The starting design is a 64-residue minibinder, built from four strands and a helix, set against a WG repeat-containing protein from Flavobacterium. Every structure and binding outcome here comes from a prediction model rather than a measurement.

Target sequence: MKKMFLLLLILNHFSVFSQTEKLSYYIEKDSLLGVKNQDGKIIIPASNTIVPSIYDGILQEELKENILFFWVAKEDFKGYDRNGNYLFEPYLFDAGVDDFSESLMRFTENKKLGFADRNGNKIISAKYDWASSMDFGFAQYCQGCYFDRSKDDEHPPLVGGTWGYIDKKGLEIVPTEKRNHPKDFETENHQFIPYQFQYNNQEKQILDFFEKRKDQIIKIYKIDCIVKDLYFEIVQQPSKLEPYYTVKTFEVCDHYFHGANETYDDYKIFKVSQDGKEFYVSYIDLVNRKKYSEYVERKIQVDKWIKKNSKRTKH

Starting binder: MKLELEVLGSRAYVDVRYERLEELWLVDARVFYRGRRYRFKFAIVGKRTSIEEIRRVLEKRLAE

Co-folded model of the target and the binder:
Amino acid sequence: MKKMFLLLLILNHFSVFSQTEKLSYYIEKDSLLGVKNQDGKIIIPASNTIVPSIYDGILQEELKENILFFWVAKEDFKGYDRNGNYLFEPYLFDAGVDDFSESLMRFTENKKLGFADRNGNKIISAKYDWASSMDFGFAQYCQGCYFDRSKDDEHPPLVGGTWGYIDKKGLEIVPTEKRNHPKDFETENHQFIPYQFQYNNQEKQILDFFEKRKDQIIKIYKIDCIVKDLYFEIVQQPSKLEPYYTVKTFEVCDHYFHGANETYDDYKIFKVSQDGKEFYVSYIDLVNRKKYSEYVERKIQVDKWIKKNSKRTKH
Amino acid sequence: MKLELEVLGSRAYVDVRYERLEELWLVDARVFYRGRRYRFKFAIVGKRTSIEEIRRVLEKRLAE
């Protein structure tokens, strides 16, 4: 018995060599931001300026992101992993670092755009002069295009070059001349981007939950068009970092197609547990109904959210 | 929308979004004022707001 207990301790000792550090911000003089671990070890030196999206009072909060973005003192944003290793420069959009869209974000390298995942892996190498964010499983890109500042120095149009479409793996998508699937996306040139999503049986069951509730959700969103539909697409799989499916909505109308903004349209993005049994949405709850109210962001079951908002659709 | 505002001589970093269902402007503001860090989260009820209205609320919150 004592010898078996000793062997179990030795085996357990060897299996404990891997551990996840807890990271937090620290600030030095002149508001320079850095990152330390739970032992006070400097992971990223406090030489970075304050980044607007992550500046606030997070000194007390644990950093759980796999990519840490900082504005380094050259007016360049830099992305680092949790060990303090440099990853890439993010694409800058709307006065800040690009948002993840359908599990990918844009990054820049040698003045070209590529796409990276939430772990900081470069999924699509930097080779485009411009690319859109991923939306409905694809992105538009151009190569050899440029901003023509001779026409508008403040808001120059993007002109020239070769234009195309890529999927989330960076593979070229060839538009078709006719619709071959009901969900093929029609381009401005009246060509069709083949429907990009494929699902296993559990994912189909997840989407069936939303399909059964589609008419109720359409009413809550108050989609204002004659011919209307709502698509539900799984745009992110569960991972260790985020153990949920992410379901994104696409509002379909007679003359436009609009995917939800994953950063700003919380109630149009759903989270589903890894076992496919729990369905959540973010909900804004006001502390009071005064002109200036504090609010709390809650995560509730979709069926409860539908019930609440079905009673409140009197606007 | 991410904004940078001046509030009582200090920089404020403000994330603003419109929640169409309840007709709310959701504000999440981070202000580094007189060596201290503040975070103010509030909703402005209604269909419309302005940068000046947001600034006035922040000024009031800092005075408290």

The binder's fourth strand pairs with a target loop, with Ala43 and Val45 forming backbone hydrogen bonds to target Ser293 and Lys291. Nearby, the binder's helix rests against target Tyr292, while the loop between its second and third strands reaches target Ile220 and Tyr221. Each mutant is compared with the parent sequence, the best design so far. Mutated residues always belong to the binder.

The first mutant is Arg17→Asn, on the second strand, where arginine lies against target Tyr264 and forms salt bridges with Asp266 and Glu297. Bearing this substitution, the binder is predicted to bind much less strongly. No reliable pose emerges. Asparagine is short and neutral, so it probably can neither reach the acidic pair nor balance its charge.

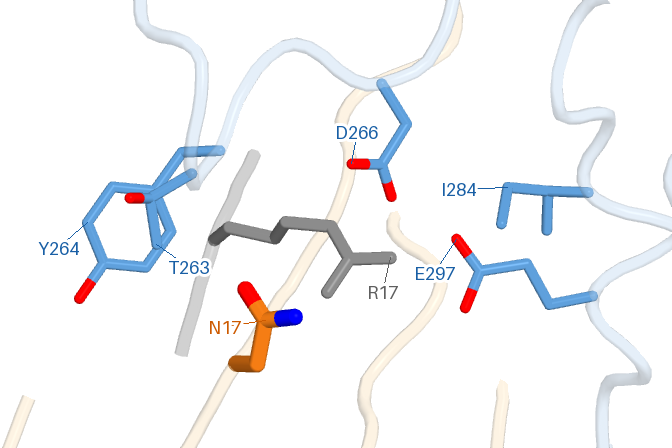
Arg17→Asn overlaid on the parent's pose near target Tyr264, Asp266 and Glu297, with the old side chain gray, the new one orange and target residues blue. Throughout, dashed lines are the polar contacts of just the one model drawn; some don't hold up in repeat predictions, and the text doesn't count them.

Next come Leu24→Glu and Arg39→Gln. Leu24, on the third strand, contacts target Leu286, while Arg39 only grazes target Glu61. For this mutant, predicted binding is sharply diminished. The binder has no dependable placement. A carboxylate against a hydrophobic patch is a plausible cause, although the two mutations cannot be separated.

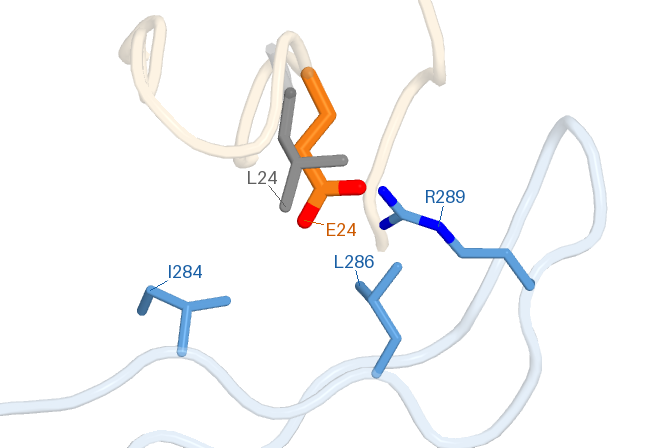
Leu24→Glu overlaid on the parent's pose, with target Ile284, Leu286 and Arg289.

Asp15→Ser is paired with Leu26→Trp. Asp15 hardly reaches target Tyr264, whereas Leu26, on the third strand, sits against target Ile284 and Tyr295. The bottom line is poorer predicted binding. The pose is again uncertain. Tryptophan may be too bulky for the space leucine fills, but the serine could also contribute.

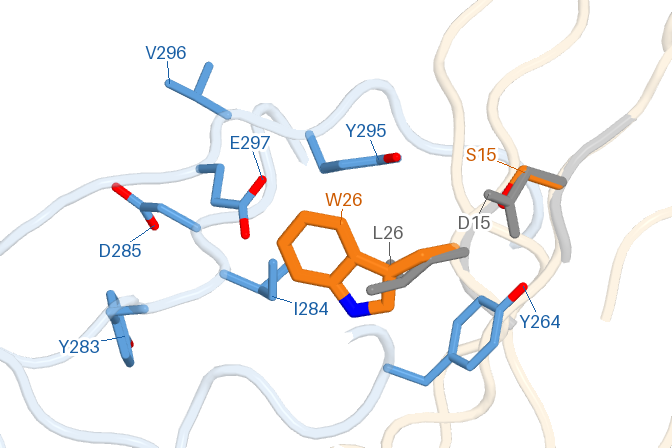
Leu26→Trp and Asp15→Ser overlaid on the parent's pose, with target Tyr264, Ile284 and Tyr295.

Lys41→Phe and Val57→Ala alter the fourth strand and the helix, where the old residues lean on target Tyr295 and Tyr292, respectively. The modeled complex suggests that the pair greatly loosens binding. With no trustworthy pose, the cause is unclear. Alanine could leave a gap beside Tyr292, or a rigid ring could fit poorly where flexible lysine lay.

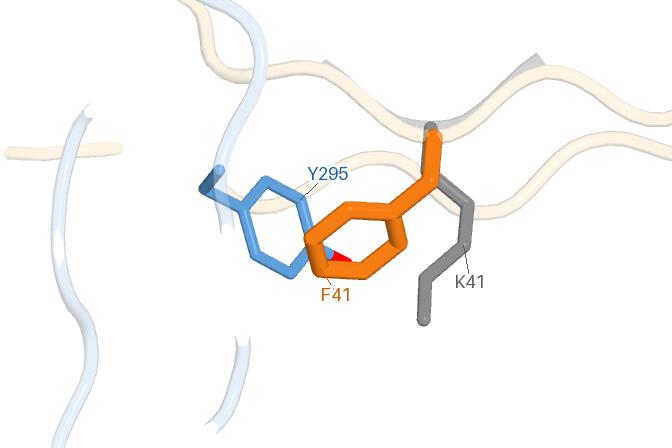
Lys41→Phe overlaid on the parent's pose beside target Tyr295.

Arg37→Tyr changes a fourth-strand residue lying along target Tyr55, Asp56 and Gly57. For this mutation, predicted binding is higher. The tyrosine keeps the contact with Tyr55 and adds Ile54 and Ile58, so an aromatic ring seems to suit this partly hydrophobic stretch. Elsewhere, binder Lys2 gains a hydrogen bond to the backbone of target Val97 and binder Arg20 settles against target Tyr267, while binder Tyr13 leaves target Pro52. This mutant becomes the parent sequence.

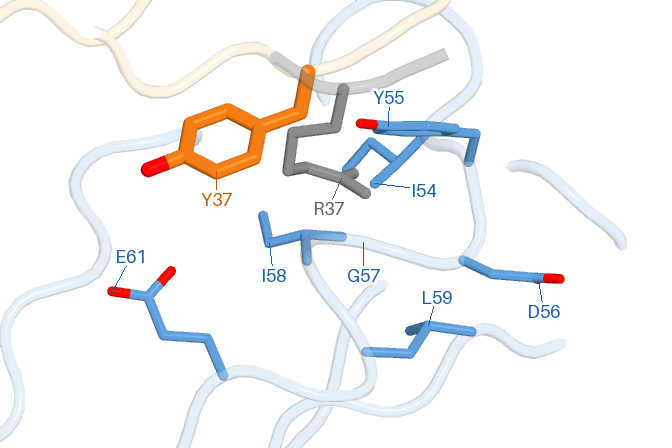
Arg37→Tyr with target Ile54, Tyr55, Asp56, Gly57 and Ile58.

Glu22→Gln comes with Tyr38→Arg. In the current parent, loop residue Glu22 forms a salt bridge with target Arg312, and Tyr38 has no lasting target contact. Bearing both substitutions, the binder is expected to bind much more strongly. Gln22 lies against target Tyr283 and Ile284 and hydrogen-bonds to the Ile284 backbone, while Arg38 makes no stable contact. Binder Arg20 also regains a hydrogen bond to the backbone of target Tyr221. A neutral amide may tuck against the target strand more readily than a carboxylate, though an indirect effect of Arg38 remains possible. Both mutations join Tyr37 in the parent sequence.

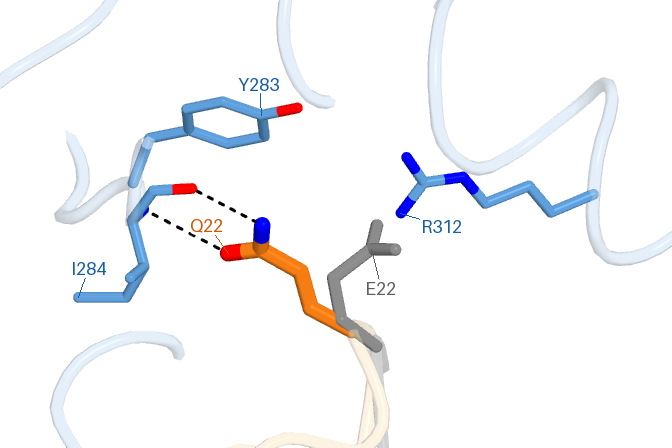
Glu22→Gln with target Tyr283, Ile284 and Arg312.

The next mutant combines Leu21→Phe and Lys41→Arg. Leu21, in the same loop as Gln22, nestles among target Ile220, Tyr267 and Trp305, and Lys41 rests on target Tyr295. Computed binding is diminished. Phe21 trades Trp305 for Tyr221, while Arg41 stays on Tyr295. The ring may fit the hydrophobic cluster less well, but this pair alone cannot establish that.

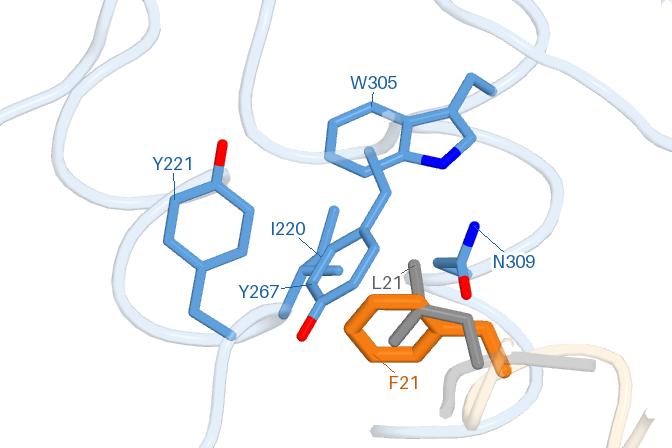
Leu21→Phe among target Ile220, Tyr221, Tyr267 and Trp305.

Val57→Asp replaces the helix valine that touches target Tyr292. The bottom line is far poorer predicted binding. Aspartate still meets the ring, but partly burying a charge there is probably costly. The hydrogen bond from binder Arg20 to target Tyr221 also disappears.

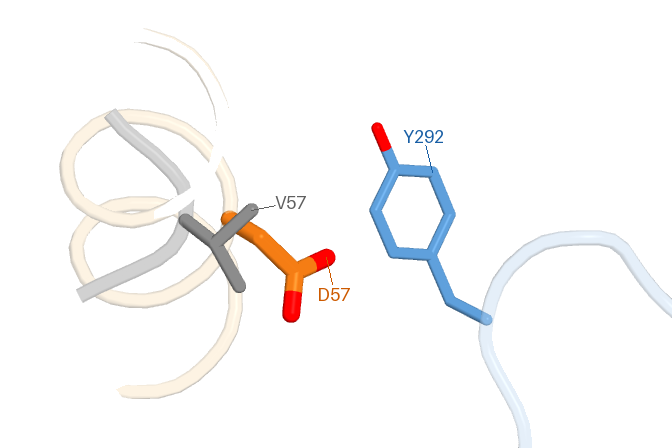
Val57→Asp beside target Tyr292.

Leu21→Gln and Phe32→Leu change the leucine in the target's Ile220, Tyr267 and Trp305 cluster and a third-strand ring that contacts target Ile50. The model suggests that they loosen binding substantially. Gln21 hydrogen-bonds to the Ile220 backbone and still touches Tyr267 but loses Trp305, and Leu32 loses Ile50. The new hydrogen bond apparently fails to repay the lost hydrophobic packing, though either site could be responsible.

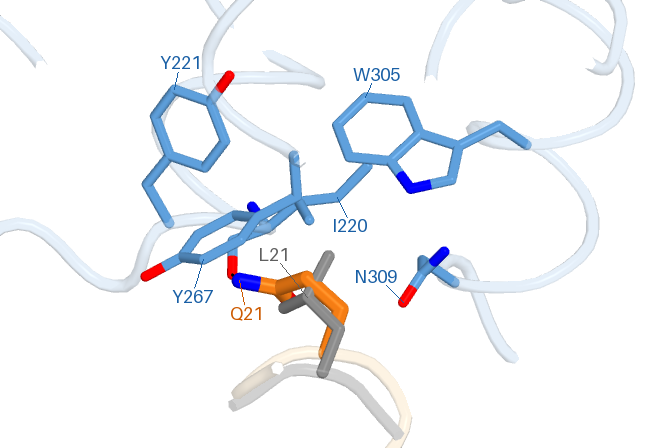
Leu21→Gln among target Ile220, Tyr267 and Trp305.

Glu53→Ala shortens a helix residue that both lies against target Tyr292 and hydrogen-bonds to it. For this mutation, predicted binding is lower. Alanine makes no lasting contact, binder Ile44 slips off Tyr292, and binder Val45 loses a hydrogen bond to target Lys291. Despite new contacts elsewhere, the glutamate seems to have been holding this loop against the binder.

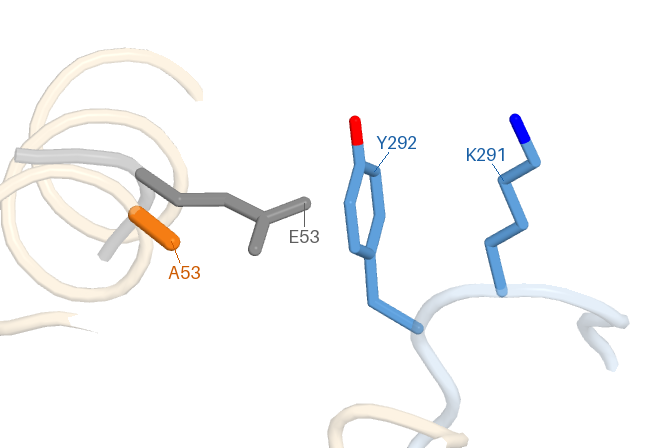
Glu53→Ala with target Lys291 and Tyr292.

Tyr13→Arg alters a second-strand residue that now just brushes target Trp71. Bearing this substitution, the binder is predicted to bind with about the same strength. Arginine lies against Trp71 and Phe77 and hydrogen-bonds to the backbone of target Ala95. The contacts do not explain the lack of gain, and the parent sequence is kept.

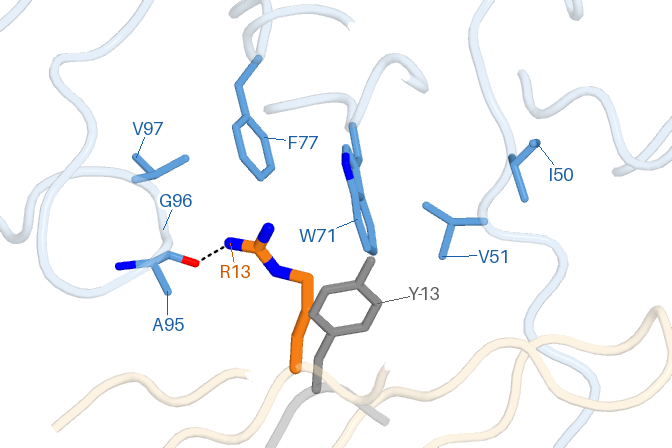
Tyr13→Arg with target Trp71, Phe77 and Ala95.

Phe32→Tyr and Phe42→Trp enlarge two rings. Phe32 sits on target Ile50, and Phe42, on the fourth strand, skims target Ser293, Glu294 and Tyr295. In this mutant, computed binding is essentially preserved. Tyr32 shifts to target Ser31, and Trp42 reaches Tyr292. Both may be tolerated, or their effects may cancel. Neither is carried forward.

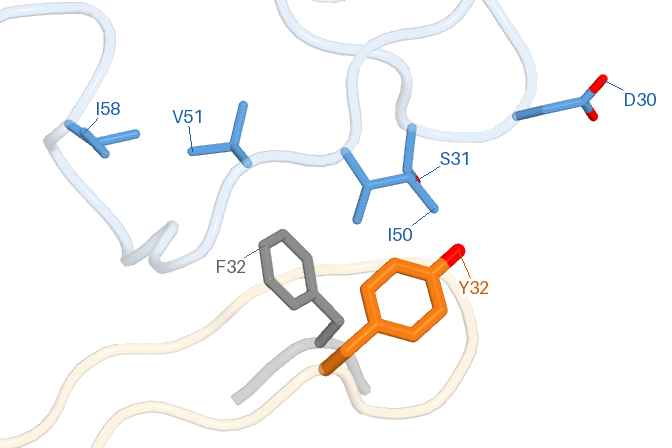
Phe32→Tyr with target Ser31 and Ile50.

Lys2→Gly is combined with Glu53→Tyr. Lys2, on the first strand, hydrogen-bonds to the backbone of target Val97 and forms a salt bridge with Asp99, while Glu53 holds target Tyr292. The bottom line is much poorer predicted binding. Glycine loses both interactions, and Tyr53 lies against target Lys291 instead. Binder Ile44 and Val45 lose the same contacts as with Ala53. The disturbed loop probably contributes, and the missing lysine may add to the cost.

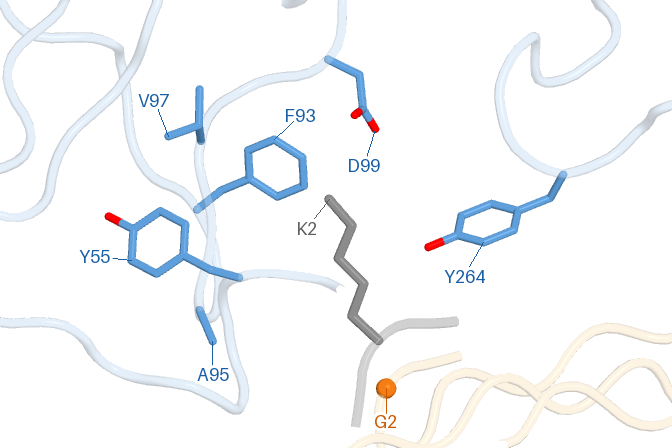
Lys2→Gly with target Val97 and Asp99.

Leu21→Val and Arg30→Glu change the leucine among target Ile220, Tyr267 and Trp305 and a third-strand arginine resting on target Asp56. The modeled complex suggests little change in binding. Val21 touches Ile220, Tyr221, Tyr267 and Asn309, while Glu30 scarcely meets the target and binder Lys2 loses its salt bridge. A compact aliphatic residue appears adequate at position 21, even without Trp305. The parent sequence stands.

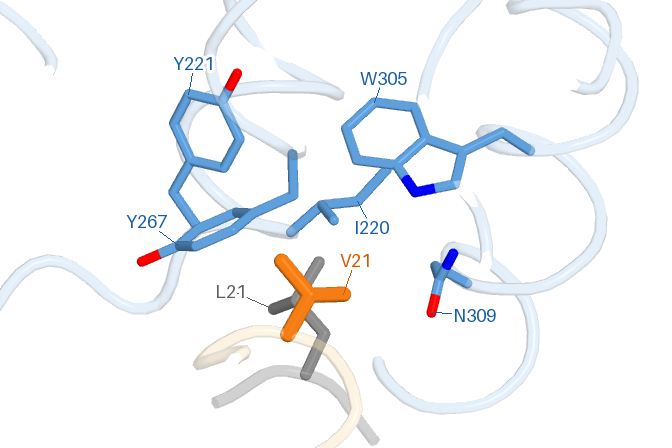
Leu21→Val among target Ile220, Tyr221, Tyr267 and Asn309.

Leu21→Phe now appears alone, in the same target cluster. For this mutation, predicted binding is lower. Phenylalanine keeps leucine's partners and adds Asn309 and a backbone hydrogen bond to Arg312. However, binder Arg17 no longer lies against target Tyr264, and binder Arg20 loses its bond to target Tyr221. The larger ring may displace its neighbors, and it could account for the earlier decline without any help from Arg41.

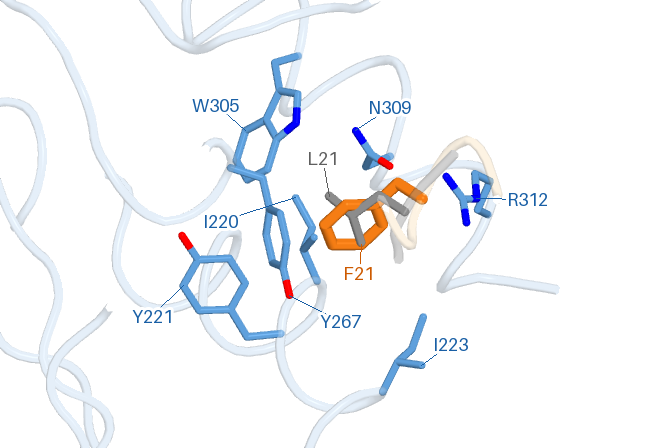
Leu21→Phe among target Ile220, Tyr267, Trp305, Asn309 and Arg312.

Phe32→Val and Glu53→Phe replace the ring on target Ile50 and the hydrogen-bond partner of target Tyr292. Bearing both, the binder is expected to bind less strongly. Val32 makes no stable contact, and Phe53 lies against target Lys291. Binder Phe42 reaches Tyr292 as Ile44 leaves it, and binder Arg61 gains a salt bridge with target Glu294. As with tyrosine, a ring seems a poor substitute for Glu53, although Val32 may share the responsibility.

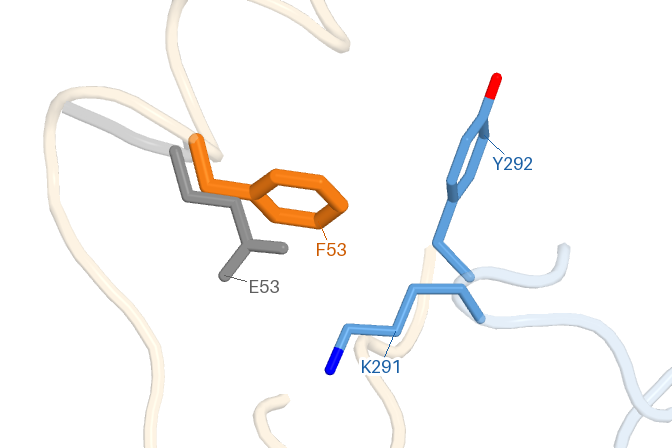
Glu53→Phe with target Lys291 and Tyr292.

Lys41→Asn changes the fourth-strand lysine lying on target Tyr295. The computed outcome is roughly preserved binding. Asparagine keeps that contact and adds a hydrogen bond to the Tyr295 backbone, while binder Arg20 loses its bond to target Tyr221. A positive charge therefore seems unnecessary at position 41. The parent sequence is unchanged.

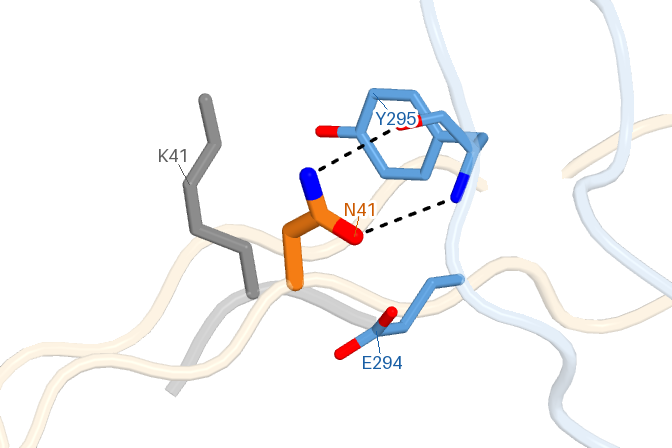
Lys41→Asn with target Glu294 and Tyr295.

The best design overall carries Glu22→Gln, Arg37→Tyr and Tyr38→Arg. It is predicted to bind far better than the starting design, and its interface is modeled with confidence.

Final binder: MKLELEVLGSRAYVDVRYERLQELWLVDARVFYRGRYRRFKFAIVGKRTSIEEIRRVLEKRLAE

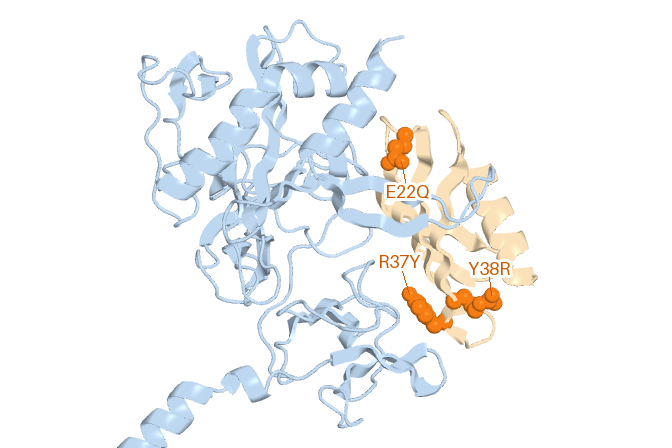
The whole final complex, with the target pale blue, the binder pale orange and the side chains that differ from the start as orange spheres.

The predictions favor a binder that pairs its fourth strand with target Lys291 and Ser293 and supports target Tyr292 with a hydrogen-bonding glutamate at 53 and a hydrophobic valine at 57. They favor a long, positive side chain at 17 for target Asp266 and Glu297, and a modest aliphatic one at 21 for target Ile220 and Tyr267. Tyrosine is preferred at 37, beside target Ile58, as is glutamine at 22, against target Tyr283 and Ile284, though that was tested only together with Arg38. Paired mutations give weaker support for keeping Lys2, Leu24 and Leu26. Positions 13 and 41 allow some variation, as 30, 32 and 42 appear to in combination.

The predictions argue against a short neutral residue at 17, an acid at 57, phenylalanine at 21 and loss of Glu53. Less certainly, they disfavor a polar residue at 21, an acid at 24 and extra bulk at 26. Added contacts are a poor guide on their own, since several mutants gain them with no predicted benefit.